# Nanobody design against YciH

The target was the bacterial stress response translation initiation inhibitor YciH.

Target sequence: MTKDTRLVYSTDPALNRKCEKCKELVSECTCEPEVDPKSYRFVAVLRIEKQGRGGKTVTVVDRLPKNELFLKNLCTTLKKKCGAGGTYSTAGKDGVIEIQGDKRETVRAVLEKEGISSKG

Starting nanobody, numbered sequentially along the chain: QVQLQESGGGLVQAGGSLRLSCAASGRNFRIYLMAWFRQTPGKEREFVAAIRSSVFPTLYADSVKGRLTISRGNAKNTVSLQMNVLKPDDTAVYYCAADVREDGVYEHYWGQGTQVTVSS

Predicted starting complex, target first:
């Protein structure tokens, strides 16, 4: 039984040193690569947080790739569609976007339009 | 069932340009990613470029960065690969690939390939 191998769309060449399926060096491998890199198949997690002494509501979009250009572009789109302020961060384990207010419905709609699966 | 059709290959002098196109067709599918790969005889298929929705950065192999550009085509479910300043080393069969969601399941499809030949 042949197990599918997915191509990794990464600038790190170490991820392609040996083929997982046939165990040959990548340079000698004849397996057809998968198209969908795992770094781009993720599920965003939506939640509400209260921040600061005033308990201001923010919508948090978590479990995103830690790619600066992606986060900037998505954050810009979300701020525009939600009519709200927001910011993104790569400081933690995952990329995160915060949008002021409870904007979960609008955020879900934007993510769906952009082909990003979500839950929460 | 999704079908991918490449076009635009041919013979070109070194330093010249070509534009490849790929169109996806089928029923009840949604494309998450489209990509170009290339293959010379006796070697594994090599990743060239990939594109998703506009919030995602396009991806390129280091060997083609700055010379080849992937973009969305004019028609729905179509992508192009603009190839400039072509070198004999760019001679290969170029394959279109797509990762889709079809009836709730992720599927991977390949085109039949189009030959690009760059002469000295």
């Amino acid at each position: 039984m042949t197990k599918d191998t997915r191509l990794v769309y990464s600038t790190d060449p170490a991820l392609n040193r040996k083929c997982e399926k046939c165990k040959e060096l990548v340079s000698e491998c004849t397996c057809e690569p998968e198209v969908d890199p795992k770094s781009y198949r993720f599920v965003a997690v939506l939640r509400i947080e209260k921040q600061g002494r005033g308990g201001k509501t923010v919508t948090v979009v978590d479990r995103l790739p830690k790619n600066e250009l992606f986060l900037k572009n998505l954050c810009t789109t979300l701020k525009k569609k939600c009519g709200a302020g927001g910011t993104y961060s790569t400081a933690g384990k995952d990329g995160v976007i915060e949008i002021q207010g409870d904007k979960r419905e609008t955020v879900r709609a934007v993510l769906e339009k952009e082909g990003i699966s979500s839950k929460g | 069932q999704v079908q991918l059709q490449e076009s635009g290959g041919g013979l070109v002098q070194a330093g010249g340009s070509l534009r490849l196109s790929c169109a996806a067709s089928g029923r009840n599918f949604r494309i998450y990613l489209m990509a170009w790969f290339r293959q010379t005889p006796g070697k594994e298929r090599e990743f060239v470029a990939a594109i998703r929705s506009s919030v995602f950065p396009t991806l390129y192999a280091d060997s083609v960065k700055g010379r080849l550009t992937i973009s969305r085509g004019n028609a729905k479910n179509t992508v192009s690969l603009q190839m400039n300043v072509l070198k004999p080393d760019d001679t290969a069969v170029y394959y279109c690939a797509a990762d889709v969601r079809e009836d709730g399941v992720y599927e991977h499809y390949w085109g039949q390939g189009t030959q690009v030949t760059v002469s000295s």

All structures and binding effects described here were computed, not measured.

## The CDR loops

The first variant, p.Arg101Ser in CDR3, was predicted to diminish binding. Arg101 had no stable target contact, yet with serine the nanobody could not be placed reliably. The contacts did not explain the loss.

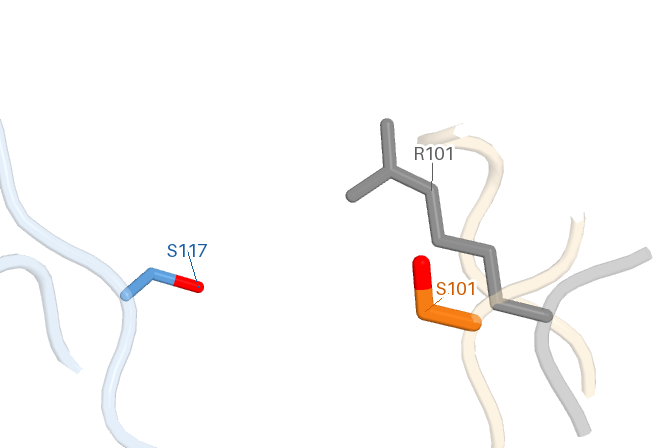
The p.Arg101Ser edit with target Ser117, showing the old side chain in gray, the new in orange and the target in blue. Here and below, any dashes link polar atoms that lie close in one sampled model; the text follows the consensus of the predictions, so the two can differ.

In CDR1, p.Tyr32Thr gave a predicted loss. Tyr32 had rested against target Gly115, and the variant had no dependable pose. Threonine may have been too short to cover the backbone that a glycine leaves exposed.

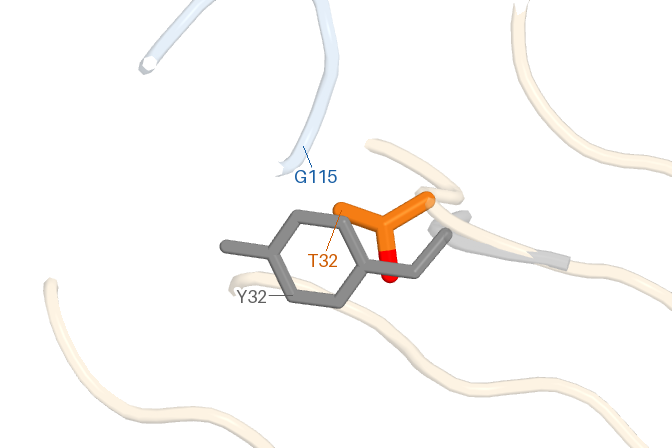
The p.Tyr32Thr edit with target Gly115.

The combination p.Arg52Leu/p.Val55Tyr/p.Phe56Met/p.Ala98Glu was predicted to diminish binding. In CDR2, Arg52 had hydrogen-bonded to the target's Tyr40 backbone, Val55 had met target Asn73, Leu74 and Glu114, and Phe56 had occupied a hydrophobic patch. CDR3's Ala98 had only grazed target Val35. The new pose was uncertain, and no single edit could be blamed.

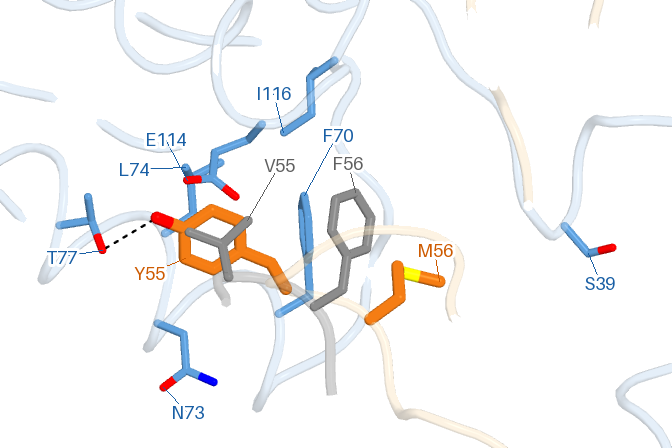
The p.Val55Tyr/p.Phe56Met edits with target Phe70, Asn73 and Glu114.

With p.Phe56Trp, the result was a predicted loss. Phe56 had nestled among target Tyr40, Phe42, Phe70 and Ile116. Tryptophan yielded no reliable pose, suggesting that its larger ring fitted this patch poorly.

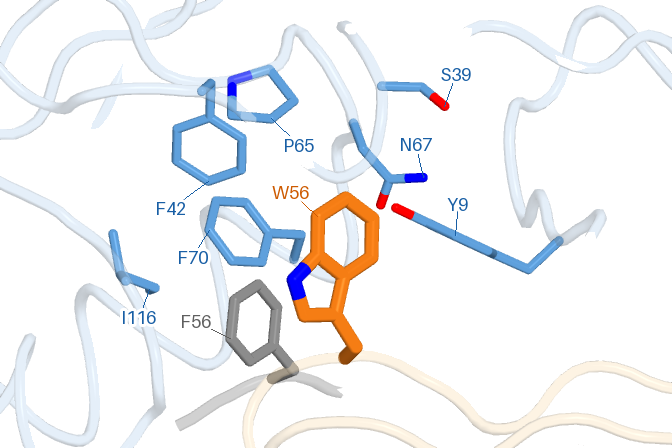
The p.Phe56Trp edit with target Phe42, Phe70 and Ile116.

On its own, p.Arg52Ile was predicted to diminish binding. Arginine had both lain against target Tyr40 and bonded to its backbone. An isoleucine side chain cannot donate that hydrogen bond, which may explain why no convincing pose emerged.

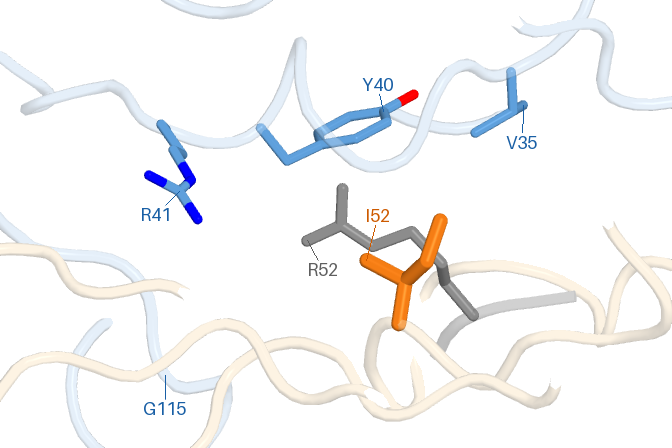
The p.Arg52Ile edit with target Tyr40, Arg41 and Gly115.

At the base of CDR2, p.Ala50Val left predicted binding essentially unchanged. Neither side chain touched the target consistently. A like-charge pairing between binder Asp99 and target Asp36 disappeared without evident benefit, and the starting design remained the running best.

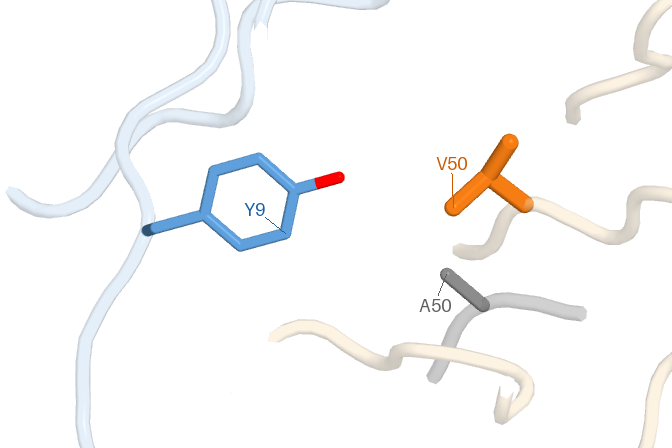
The p.Ala50Val edit with target Tyr9.

The CDR1 edit p.Ile31Leu was predicted to boost binding and was carried forward. Isoleucine had made no lasting contact, whereas leucine brushed target Glu112, Lys113, Glu114 and Gly115. The pose shifted, and binder Tyr32 left target Gly115. Leucine's different branching may have let the loop settle better, though such light contacts offered only a partial explanation.

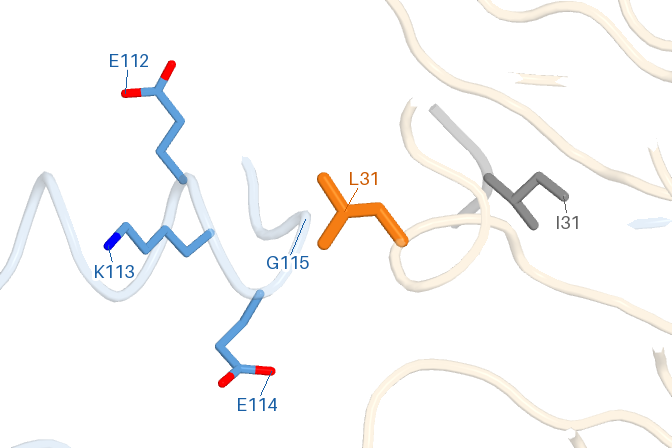
The p.Ile31Leu edit with target Glu112 to Gly115, the old binder overlaid on the new pose.

## CDR2 and the hydrophobic patch

Made on the Leu31 design, p.Val55Leu brought a predicted loss. Valine had sat against target Phe70, Asn73 and Glu114. Leucine exchanged Phe70 for Leu74 and gained a backbone hydrogen bond to Asn73, but the pose moved and binder Leu33 lost target Tyr40. The extra bulk probably displaced the loop at a cost the new bond could not repay.

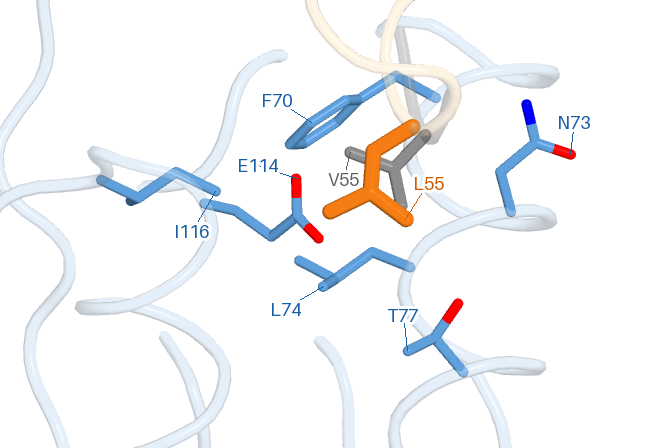
The p.Val55Leu edit with target Phe70, Asn73, Leu74 and Glu114.

Next, p.Phe56Gly was predicted to diminish binding sharply. Glycine removed the ring that had joined target Tyr40, Phe42, Phe70 and Ile116, and the placement became uncertain. Lost hydrophobic burial and a looser backbone were both plausible causes.

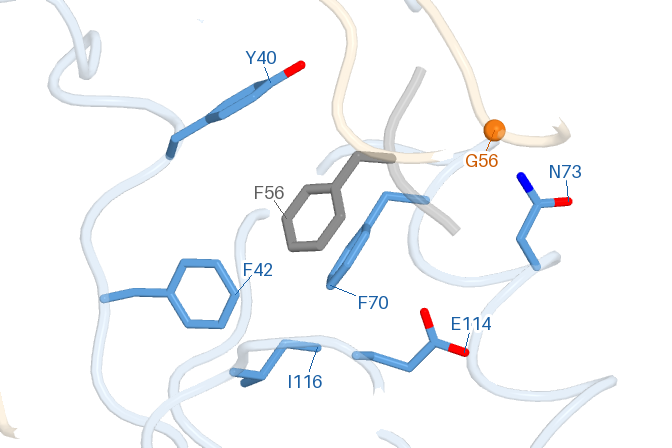
The p.Phe56Gly variant overlaid on the earlier pose, with target Tyr40, Phe42, Phe70 and Ile116.

For p.Val55Leu/p.Phe56Asn/p.Leu59Val/p.His108Phe, the predicted loss was large. The variant put a polar amide in place of the Phe56 ring and shortened Leu59, which had touched target Pro37 and Tyr40. CDR3's His108 had only skimmed target Glu32 and Val35. No trustworthy pose resulted, and the edits' effects could not be separated.

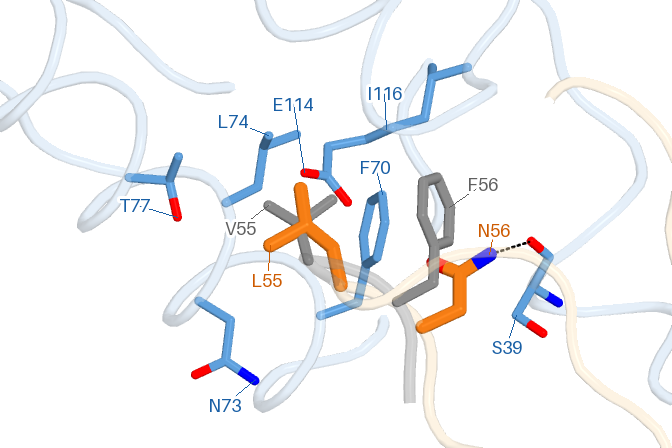
The p.Val55Leu/p.Phe56Asn edits with target Phe70, Asn73 and Ile116.

The single edit p.Val55Arg was predicted to diminish binding greatly. Valine's neighbor on the target, Glu114, might have offered arginine a salt bridge, but no settled pose appeared. As with leucine, the side chain may have been too large for the space beside target Phe70 and Asn73.

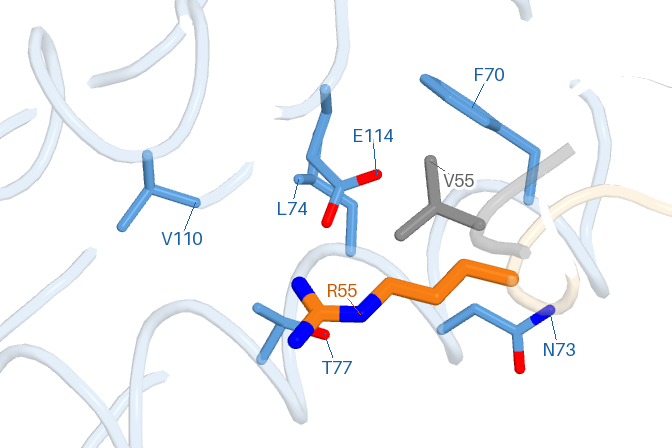
The p.Val55Arg variant overlaid on the earlier pose, with target Phe70, Asn73 and Glu114.

Tried with Leu31 present, p.Phe56Trp produced a large predicted loss. Phenylalanine's contacts with the hydrophobic patch again gave way to an unreliable pose. Together with the glycine result, this suggested a site closely matched to phenylalanine's size.

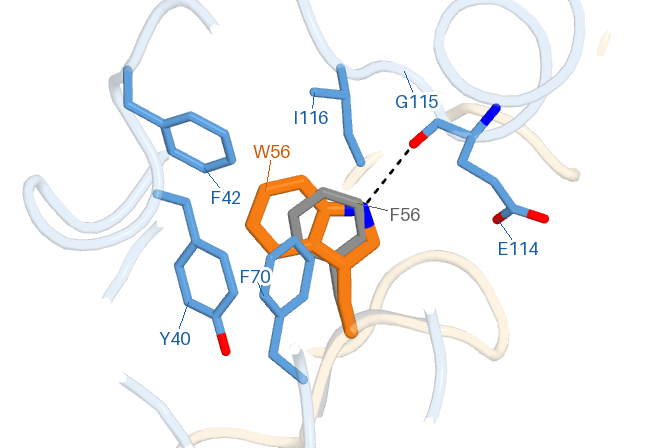
The p.Phe56Trp edit with target Tyr40, Phe42, Phe70 and Ile116.

The p.Ala50Asp variant was predicted to diminish binding markedly. Alanine had just reached target Tyr40. Aspartate formed a salt bridge with target Lys38, but in a different pose and close to the like charge of target Asp36. Since valine had been tolerated earlier, charge seemed a likelier cause than size.

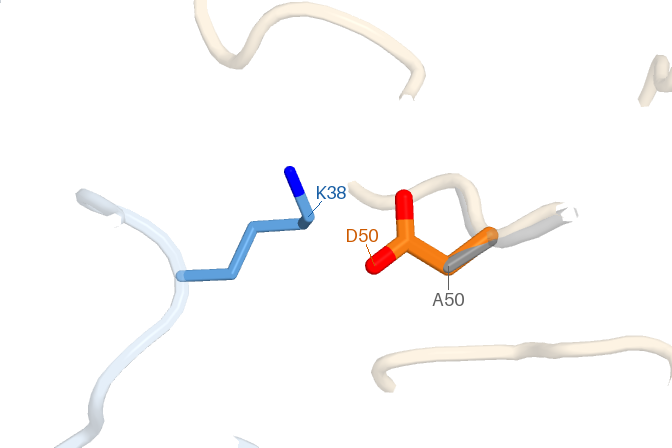
The p.Ala50Asp edit with target Lys38, the old binder overlaid on the new pose.

## CDR3 and the surface around target Arg41

In CDR3, p.His108Glu gave a predicted gain and became the running best. Histidine's faint contacts with target Glu32 and Val35 were replaced by salt bridges to target Lys38 and Arg41. As the pose shifted, binder Leu31 settled on target Gly115, binder Leu59 reached target Val35, and binder Tyr106 hydrogen-bonded to the target's Phe42 backbone. Framework Phe37 left target Pro33 and Val35, while binder Asp99 moved clear of target Asp36. Better charge matching probably contributed.

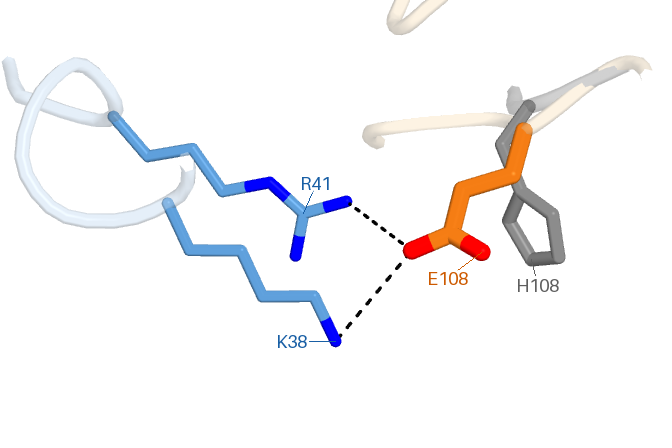
The p.His108Glu edit with target Lys38 and Arg41, the old binder overlaid on the new pose.

Together, p.Arg30Asn/p.Leu31Ile/p.Asp103Glu/p.Tyr106Phe were predicted to diminish binding severely. In CDR1, Arg30 had bonded to the target's Lys113 backbone and Leu31 had covered target Gly115. Neither replacement held a contact, although binder Tyr32 returned to Gly115. Phe106 stayed against target Arg41 but lacked tyrosine's bond to target Phe42, and binder position 103 remained out of contact. The shifted pose also broke the bridge from binder Glu108 to Arg41. Any of these losses could have mattered.

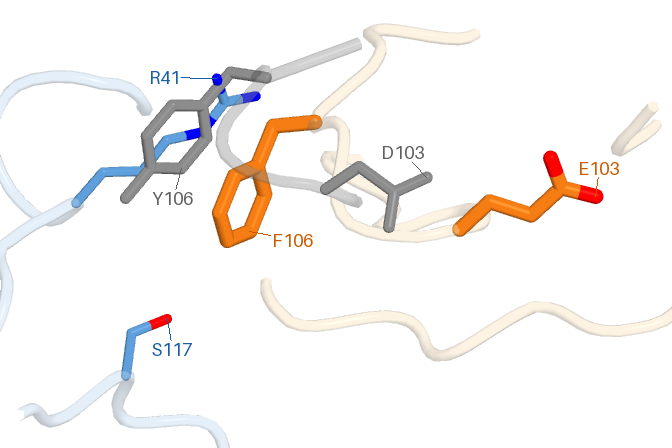
The p.Asp103Glu/p.Tyr106Phe edits with target Arg41 and Ser117, the old binder overlaid on the new pose.

The combination p.Arg101Leu/p.Asp103Glu/p.Tyr106Phe/p.Glu107Phe was predicted to boost binding, and all four edits were kept. Leu101 lay against target Arg41, where arginine had only grazed target Val43 and Ser117. Phe106 spread across target Pro37, Lys38 and Arg41. At two previously unengaged binder positions, Phe107 met Pro37 and Glu103 brushed Arg41.

The pose shifted, bringing binder Asp99 and the Glu102 backbone onto target Arg41, while binder Glu108 lost both salt bridges and Leu33 left target Pro37. Broader nonpolar packing may have outweighed those losses, but no edit was isolated. Two of the edits also appeared in the preceding variant, so the outcome depended on what accompanied them.

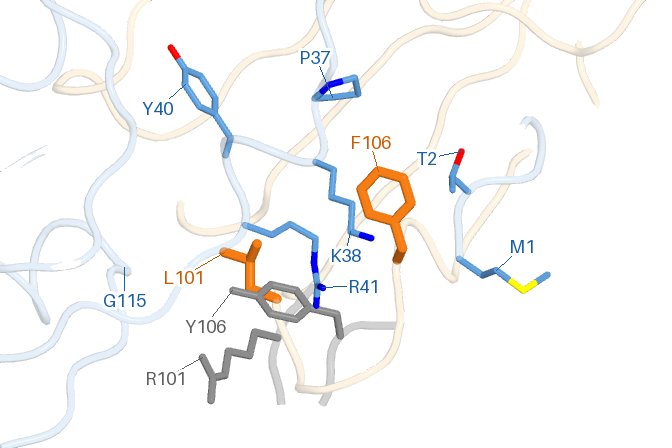
The p.Arg101Leu/p.Tyr106Phe edits with target Pro37, Lys38 and Arg41, the old binder overlaid on the new pose.

With p.Leu33Pro/p.Asp99Glu/p.Leu101Gly/p.Val105Tyr came a large predicted loss. Leu33 had touched target Tyr40, while the other three had held target Arg41: Asp99 by a salt bridge, Leu101 by packing and Val105 by a backbone hydrogen bond. The variant could not be positioned with confidence. Proline and glycine may have altered the loop shapes, though individual effects remained unresolved.

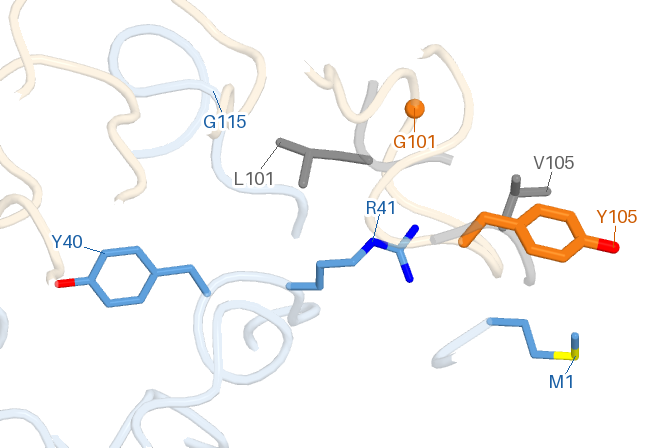
The p.Leu101Gly/p.Val105Tyr edits overlaid on the earlier pose, with target Tyr40 and Arg41.

## The whole interface

The best design overall carried p.Ile31Leu/p.Arg101Leu/p.Asp103Glu/p.Tyr106Phe/p.Glu107Phe/p.His108Glu. It showed a large predicted gain over the start, with a confidently modelled interface.

Final sequence: QVQLQESGGGLVQAGGSLRLSCAASGRNFRLYLMAWFRQTPGKEREFVAAIRSSVFPTLYADSVKGRLTISRGNAKNTVSLQMNVLKPDDTAVYYCAADVLEEGVFFEYWGQGTQVTVSS

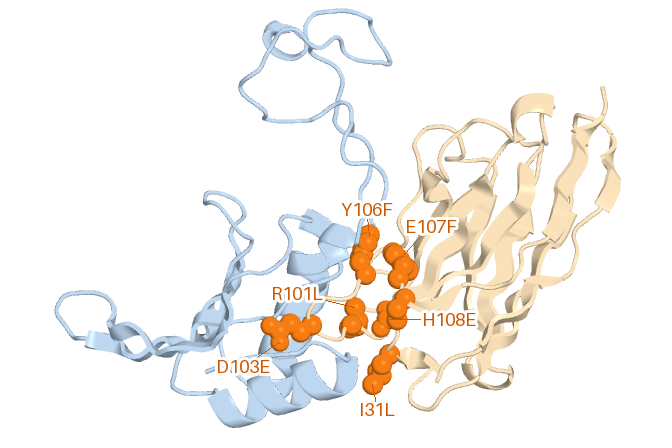
The final complex, with the target pale blue, the binder pale orange and side chains that differ from the start as orange spheres.

The predictions favored keeping CDR2 intact: phenylalanine at 56 against target Tyr40, Phe42, Phe70 and Ile116, compact valine at 55, and arginine at 52 to bond with the target backbone at Tyr40 and Gly115. In CDR1, they favored leucine at 31 beside target Gly115.

In CDR3, they favored surrounding target Pro37, Lys38 and Arg41 with hydrophobic side chains at 101, 106 and 107, supported only as a group, alongside the salt bridge from binder Asp99. Glutamate at 108 helped when introduced, although its bridges did not persist.

The predictions argued against enlarging binder position 55, replacing Phe56, making 52 aliphatic or placing aspartate at 50. Threonine at 32 and serine at 101 also fared poorly in the starting design. A new hydrogen bond or salt bridge did not ensure a predicted gain when the rest of the interface moved with it.